Substitutions in a nanobody designed against a DUF4404 family protein

Target, a DUF4404 family protein from Chloroflexota: MADYKTLLQQLEGDLSKLAAASLDEDSRELVEGMREDIQDVLSSEAVPGFFSQRLSFFAMEFEADHPQLTALANQVINALSNMGI

Starting nanobody (VHH): EVQLVESGGGLVQPGGSLRLSCTASGMTYEIVIMGWYRQAPGNQRELAATIDIYGRKKYADSVKGRFTISRDKNTVYLQMNSLKPEDTAVYYCHLETLDDGFDPLDYWGQGTQVTVSS

This is the structural model for those sequences.
Amino acid sequence: MADYKTLLQQLEGDLSKLAAASLDEDSRELVEGMREDIQDVLSSEAVPGFFSQRLSFFAMEFEADHPQLTALANQVINALSNMGI
Amino acid sequence: EVQLVESGGGLVQPGGSLRLSCTASGMTYEIVIMGWYRQAPGNQRELAATIDIYGRKKYADSVKGRFTISRDKNTVYLQMNSLKPEDTAVYYCHLETLDDGFDPLDYWGQGTQVTVSS
Repeated sequence: MADYKTLLQQLEGDLSKLAAASLDEDSRELVEGMREDIQDVLSSEAVPGFFSQRLSFFAMEFEADHPQLTALANQVINALSNMGI
Repeated sequence: EVQLVESGGGLVQPGGSLRLSCTASGMTYEIVIMGWYRQAPGNQRELAATIDIYGRKKYADSVKGRFTISRDKNTVYLQMNSLKPEDTAVYYCHLETLDDGFDPLDYWGQGTQVTVSS
């Protein structure tokens, strides 16, 4: 429980910094969409069944440009998997 | 079982417009990408337009500015304006989901013919 929330808070923070940077339109849409999904999970304290798939899609799209973000996203996926999600 | 129901193809004169639609049903997993690929006789199937789960759109260079993709839940639309004879092809609806192991699962429609001819 606490591990995935801590990781999500870290990911949201890193995405917030990235959103403040100069991004192309495609990257901005992906970053803002993931931030909204994270904020929904954190505020509801419930993880929708589709969330791990969205994290995996996000990680694949950012792997080349932002390896630290993809590593953090994969850590969240692993934490959720250990919880049976 | 996943089903893709396509519509909107047909015969149109150069400069005309068509709107394709495709409705998906029966998915176990959330759709991460929907879109349209096309194949003219003698050619490889090529991307025409896609839209992903976050609304990001991609277009082939040959259709940019003339085609517009949009999505409403499980239905994807392709508005095709200023059609040219070169746009003549079978247009295939495509969707991608990620399974429990995050492996892509791809589904294809039967295809709808678009013919642009004088």

Residues are numbered sequentially along each chain, not by an antibody scheme. All structures and effects on binding described here are computer predictions, not laboratory measurements.

The site is a helical surface formed by target residues from D26 to D37 and from F50 to E61, together with I77. In the starting model, binder V32 and I33 (CDR1), D52, I53 and Y54 (CDR2), and L98 (CDR3) surround target F57. Binder E30 and R56 form salt bridges with target R54 and E61, respectively, and binder F102 lies against target S52, Q53, S56 and I77. Each trial modifies the best design so far, initially the starting nanobody, and is compared with it.

Trial 1 makes the substitution E96F in CDR3. The variant's predicted grip on the target is looser than before. The glutamate has no persistent target contact, whereas the phenylalanine reaches target M60. Aromatic rings generally pair well with methionine, but binder L98 loses its contact with target Q53, so the ring may be unsettling its neighbor. The substitution is not kept.

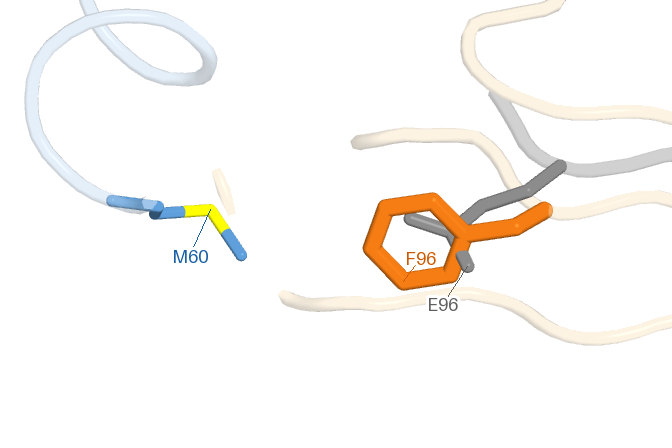
E96F beside target M60, with the old side chain in gray, the new one in orange and target residues in blue. In every panel, a dashed line is a polar contact in that particular model; a bond that most other predictions lack is treated as absent in the text.

Trial 2 combines I53Q and G55K in CDR2 with L98S in CDR3. With these changes, affinity will probably fall sharply. No reliable bound arrangement emerges. Beforehand, binder I53 rests on target R54 and F57, binder G55 grazes target E29, and binder L98 covers target Q53, F57 and M60. Making two hydrophobic neighbors of target F57 polar is a plausible cause, although the new lysine may contribute. The starting design stays.

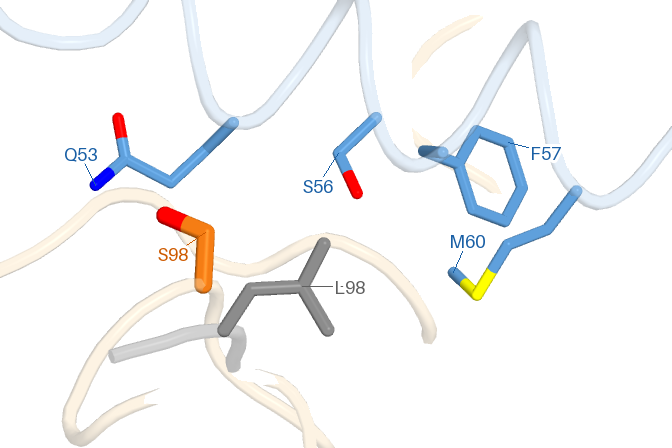
L98S, laid onto the earlier design's pose, with target Q53, S56, F57 and M60.

Trial 3 combines D52E and K57Q in CDR2 with F102Y in CDR3. Swapped into the best design so far, they are predicted to impair binding severely. The model cannot place the variant with confidence. D52E lengthens an acid lying against target F57, K57Q removes a positive charge at the fringe of target D26, and F102Y adds a hydroxyl to the ring near target I77. Each is chemically modest, and their effects cannot be separated. None is kept.

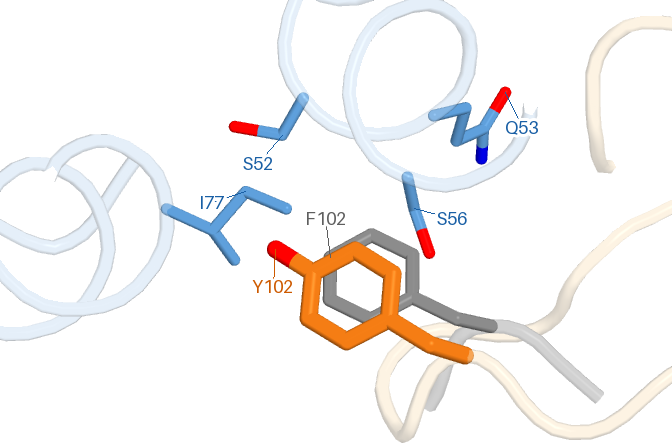
F102Y with target S52, Q53, S56 and I77.

Trial 4 makes L98I in CDR3. The variant's computed grip is tighter than before. Isoleucine meets the same target residues as leucine, Q53, F57 and M60, while binder Y54 shifts its packing from target F57 to D37. The contacts do not readily explain the gain. Isoleucine is equally large but branches closer to the backbone, which may fit this patch better or steady the loop. L98I is carried forward.

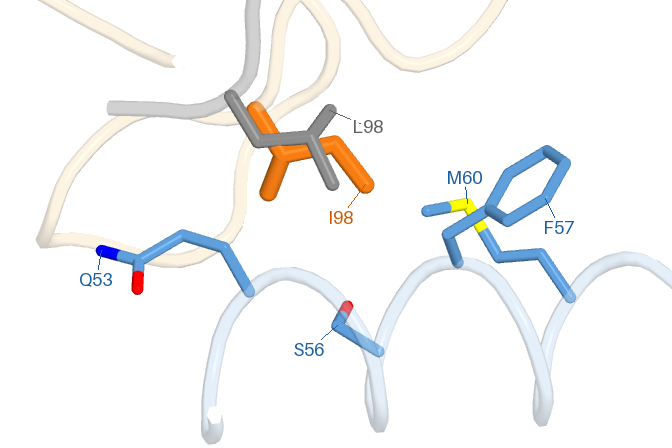
L98I with target Q53, S56, F57 and M60.

Trial 5 makes F102W in CDR3. With this substitution, affinity will probably decrease. Tryptophan retains the contacts with target S52, Q53 and I77 but loses target S56, and binder R56 moves its packing from target E61 to E29. The larger ring apparently sits less well against this partly polar surface. It is not kept.

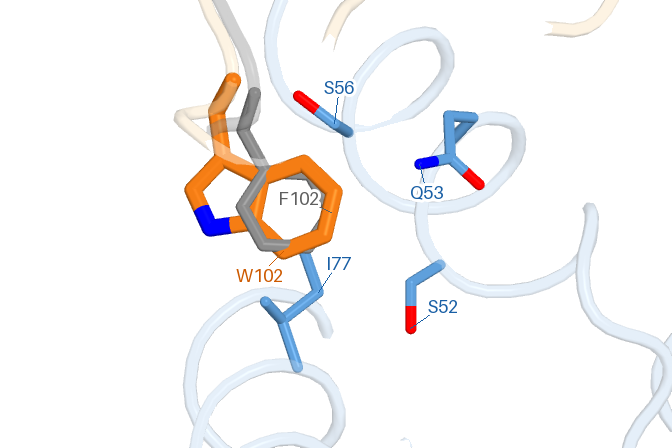
F102W with target S52, Q53, S56 and I77.

Trial 6 makes F102S at the same position. Introduced into the best design so far, it is expected to impair binding. Serine forms a hydrogen bond to target S56 but gives up all of the phenylalanine's packing. Binder Y54 also stops packing against target M34 and D37 and returns to F57. An exposed hydrogen bond, which competes with water, probably cannot repay the lost nonpolar surface. The L98I design stays.

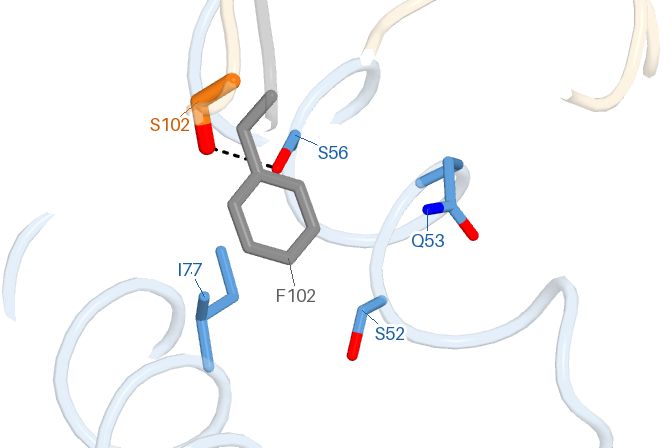
F102S with target S52, Q53, S56 and I77.

Trial 7 combines V32L in CDR1 with F102L in CDR3. The variant's modelled hold on the target is firmer than before. Binder L32 stays on target F57, where its extra carbon may fill space better. Binder L102 keeps target S52 and Q53 but no longer reaches S56 or I77, so a ring there appears dispensable. Among the shifts elsewhere, binder Y54 regains target F57 and binder R56 gains a salt bridge to target D26. Neither substitution can be credited alone, and both are carried forward.

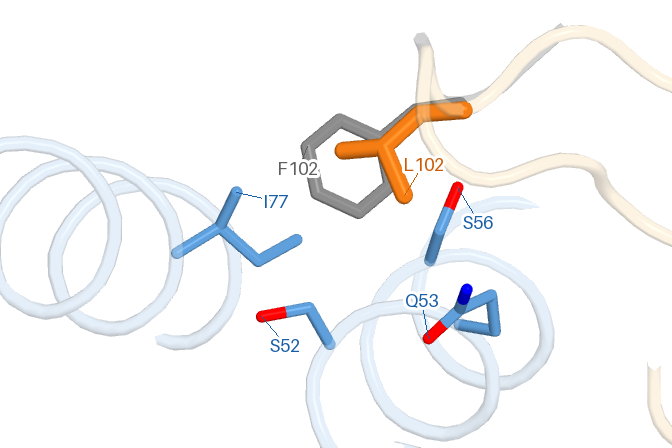
F102L with target S52, Q53, S56 and I77.

Trial 8 combines L32F with the reversion I98L. In this case, affinity will probably drop. Binder F32 spreads from target F57 onto Q53 and R54, but binder L98 lacks the contact with target S56 that I98 now makes, and binder R56 loses its bridge to target D26. The reversion undoes the gain of trial 4 and could account for the result, leaving the ring's own effect uncertain. Neither is kept.

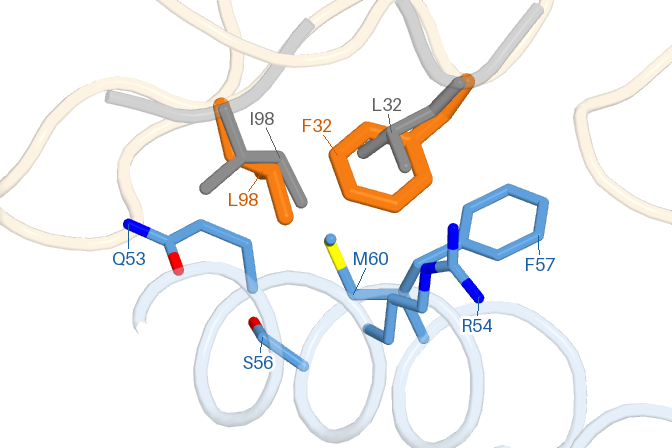
I98L and L32F with target Q53, R54, S56, F57 and M60.

Trial 9 combines Y29G, I53L and T97V, one in each CDR. Placed in the best design so far, they are computed to weaken binding greatly. Binder L53 adds target R54 to its contact with F57, and binder D99 gains a backbone hydrogen bond to target Q53, but binder I98 comes away from target S56, F57 and M60. Binder positions 29 and 97 have little or no target contact before or after, so changes there may act through loop shape. The displacement of I98 is a likely cause, and the set is dropped.

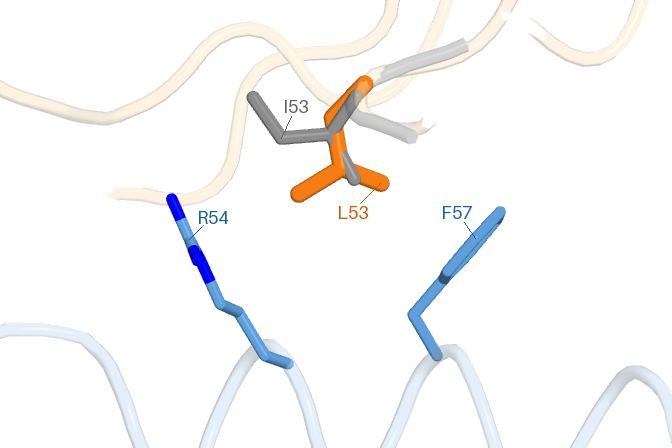
I53L with target R54 and F57.

Trial 10 makes I33L in CDR1. The variant's predicted grip is about as tight as before. Leucine takes over the contact with target F57. Binder K58 gains a salt bridge to target E61, while binder E30, Y54 and R56 lose contacts with target F50, F57 and D26, respectively. These shifts may cancel, and either isomer seems to suit the position. The best design so far is unchanged.

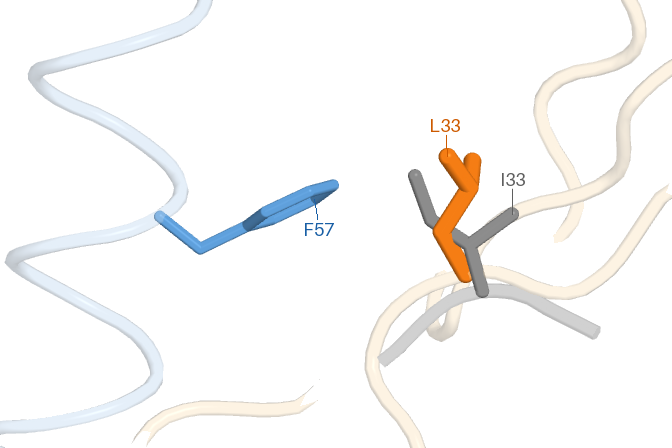
I33L with target F57.

Trial 11 combines E30L and I33Y in CDR1 with Y54F in CDR2. With all three, affinity will probably decrease steeply. The variant has no dependable docked position. E30L removes the charge that pairs with target R54, I33Y brings a bulky ring next to target F57, and Y54F removes the hydroxyl suited to hydrogen bonding with target D37. Any of these could be costly, and none is kept.

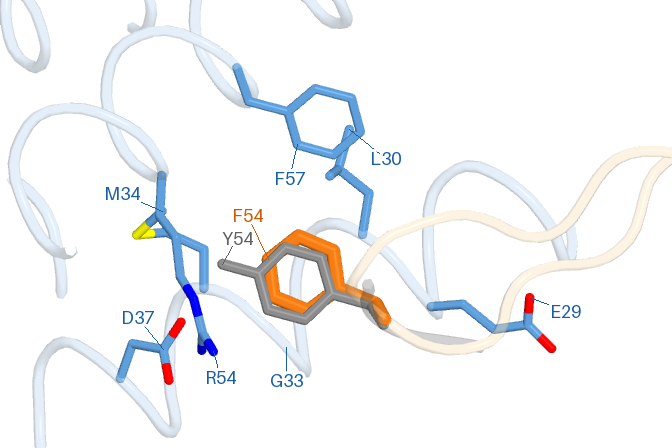
Y54F, laid onto the earlier design's pose, with target E29, L30, G33, M34, D37, R54 and F57.

Trial 12 combines I33S with L102R. Swapped into the best design so far, the pair is expected to damage binding badly. No trustworthy complex results. Serine withdraws hydrophobic cover from target F57, and arginine puts a long, charged side chain where leucine meets the uncharged target S52 and Q53. Both positions plausibly prefer nonpolar residues, though the loss cannot be apportioned. The pair is dropped.

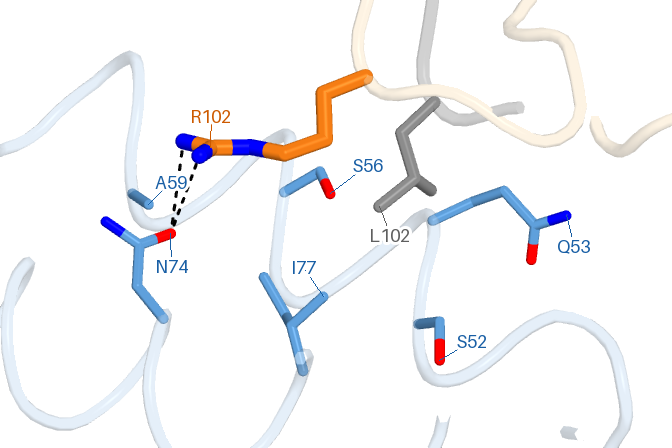
L102R with target S52, Q53, S56, A59, N74 and I77.

Trial 13 combines Y29D and L32I in CDR1 with P104G in CDR3. The variant's computed grip is much looser than before. Binder I32 still touches target F57, but binder D29 loses the tyrosine's faint contact with target Q53. Binder G104 loses the proline's contact with target M60, and binder I98 also leaves M60. Replacing rigid proline with flexible glycine may loosen CDR3, though the other substitutions could share responsibility. None is kept.

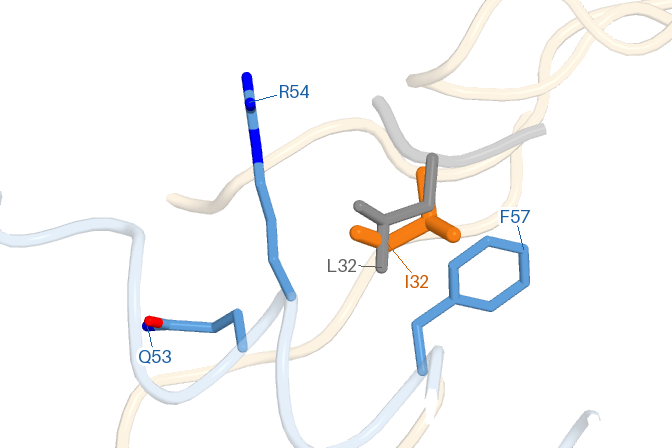
L32I with target Q53, R54 and F57.

Trial 14 makes R56S in CDR2. With this substitution, affinity will probably stay about the same. The arginine lies along target D26, E29 and L30 and forms salt bridges with D26 and E61. The serine instead makes hydrogen bonds involving backbone atoms, with target D26 and E29. These short-range bonds may compensate, since salt bridges from a flexible surface side chain often give little net benefit. The substitution is not carried forward from this trial.

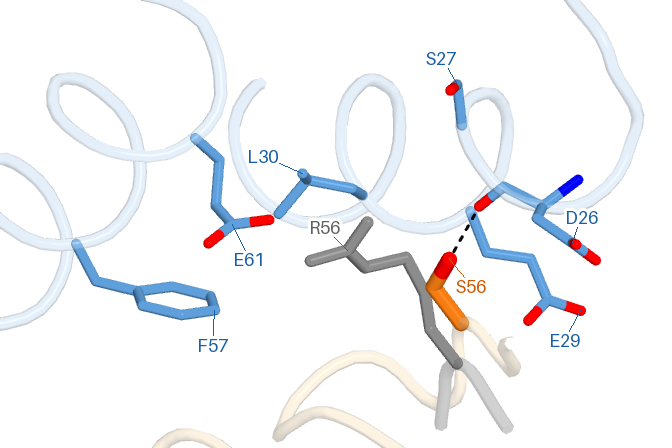
R56S with target D26, S27, E29, L30, F57 and E61.

Trial 15 combines E30D in CDR1 with I98L and D99Y in CDR3. Added to the best design so far, they are predicted to reduce binding drastically. The variant's placement is too uncertain to assign contacts. The shorter acid at binder position 30 may struggle to reach target R54 and F50, I98L restores the less favored isomer, and D99Y adds bulk at the edge of target Q53. No single cause is isolated, and the set is dropped.

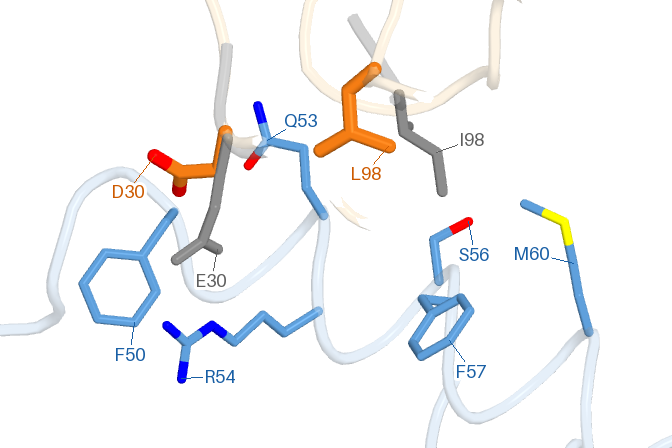
I98L and E30D, laid onto the earlier design's pose, with target F50, Q53, R54, S56, F57 and M60.

Trial 16 makes Y54N in CDR2. The variant's expected grip is far looser than before. This substitution alone leaves the model without a convincing complex. The tyrosine lies across target L30, G33, D37 and F57 and hydrogen bonds to D37. Target G33 has no side chain, which leaves room for a flat ring against the helix. Asparagine can form hydrogen bonds but probably lacks the necessary reach and surface. Binder Y54 stays.

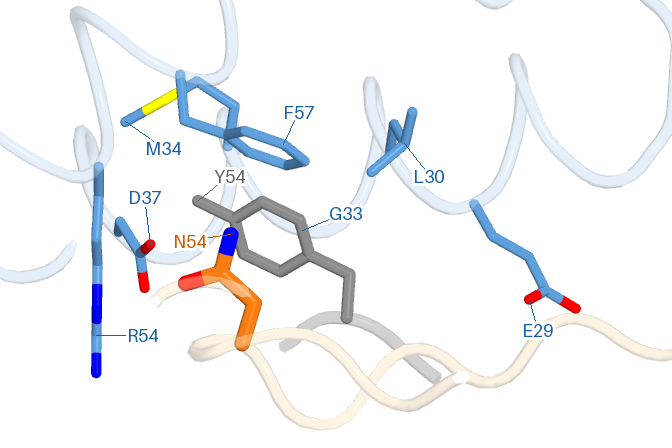
Y54N with target E29, L30, G33, M34, D37, R54 and F57.

Trial 17 combines E30D, R56Y and D100L, one in each CDR. Given these changes, affinity will probably fall a long way. Again no binding mode is well supported. E30D shortens the partner of target R54, R56Y puts a rigid ring beside the acidic target D26, E29 and E61, and D100L makes a residue at the margin of target Q53 hydrophobic. Loss of the arginine's charge seems an insufficient explanation, since serine is tolerated there. None is kept.

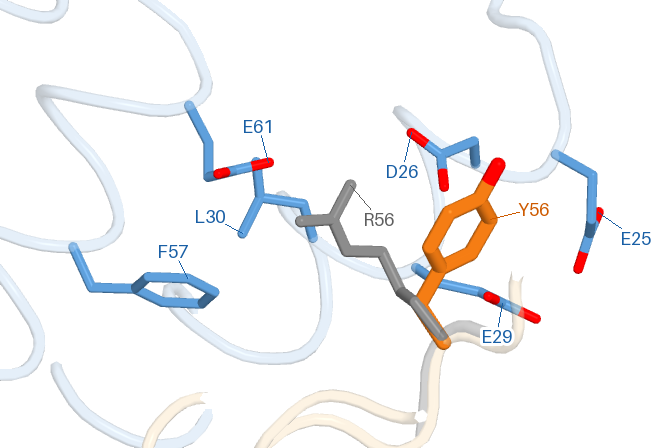
R56Y, laid onto the earlier design's pose, with target E25, D26, E29, L30, F57 and E61.

Trial 18 combines Y54K with D99K. Swapped into the best design so far, they are modelled as impairing binding heavily. The bound position cannot be established. Lysine at binder position 54 could in principle pair with target D37, but it offers no ring to cover target L30 and G33. That agrees with trial 16, although the charge reversal near target Q53 may add to the loss. Both are dropped.

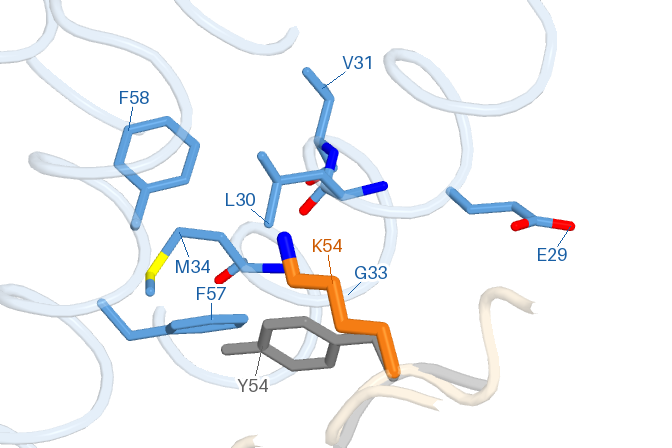
Y54K, laid onto the earlier design's pose, with target E29, L30, V31, G33, M34, F57 and F58.

Trial 19 combines I33L, R56S and E96F. The variant's predicted grip is tighter than before. Binder L33 stays on target F57, binder S56 hydrogen bonds to target D26 and E29, and binder K58 bridges to target E61. Binder F96 now reaches target F57 as well as M60, while binder I53 and Y54 leave F57. Individually, I33L and R56S are about neutral, and E96F is unfavorable in the starting design. The benefit therefore seems to depend on context, perhaps because the altered neighbors let the ring settle against target F57. All three are carried forward.

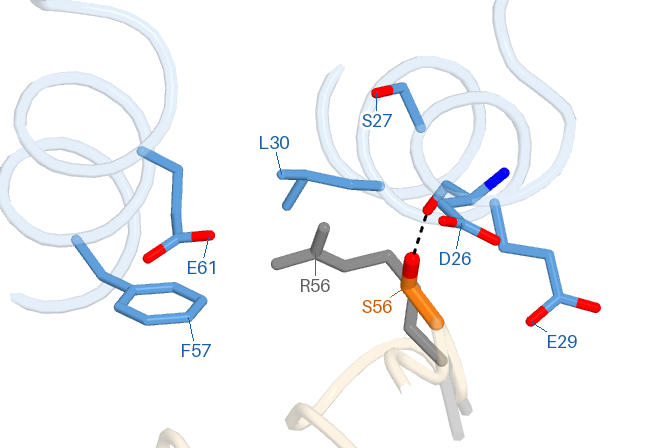
R56S with target D26, S27, E29, L30, F57 and E61.

This last variant is the best design overall, with a confidently modelled interface and far stronger predicted binding than the starting nanobody. It carries V32L, I33L, R56S, E96F, L98I and F102L.

Final nanobody: EVQLVESGGGLVQPGGSLRLSCTASGMTYEILLMGWYRQAPGNQRELAATIDIYGSKKYADSVKGRFTISRDKNTVYLQMNSLKPEDTAVYYCHLFTIDDGLDPLDYWGQGTQVTVSS

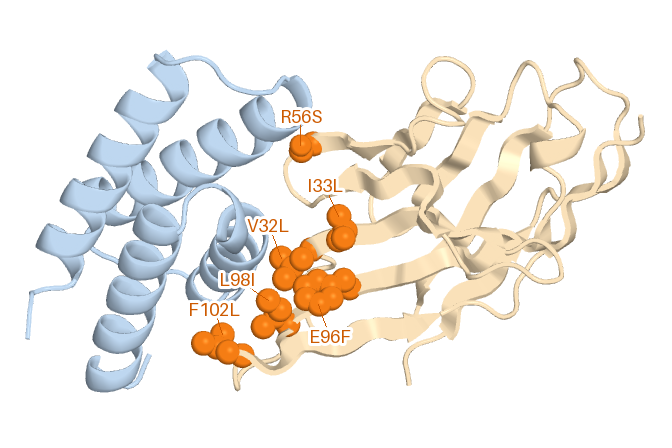
The final complex, with the target in pale blue, the binder in pale orange and side chains that differ from the start as orange spheres.

For this target, the predictions favor a close hydrophobic fit around its F57 and M60, supplied by binder L32, L33, F96 and I98. Isoleucine is preferred to leucine at binder position 98, either serves at 33, and phenylalanine at 96 is favored only in combination with other substitutions. They also favor tyrosine at binder position 54, lying over target L30, G33 and M34 and hydrogen bonding to D37. Binder position 102, against target S52 and Q53, appears to suit a medium-sized nonpolar side chain such as leucine or phenylalanine.

At the rim, the favored design keeps binder E30 paired with target R54, although that residue is never varied alone. Binder position 56 accepts arginine or serine, with binder K58 engaging target E61 in the final model. The predictions argue against removing the ring at binder position 54 and against tryptophan or serine at 102. Less directly, because the evidence comes from combined substitutions, they disfavor polar replacements for the hydrophobic residues around target F57 and changes that pull binder I98 away from target M60.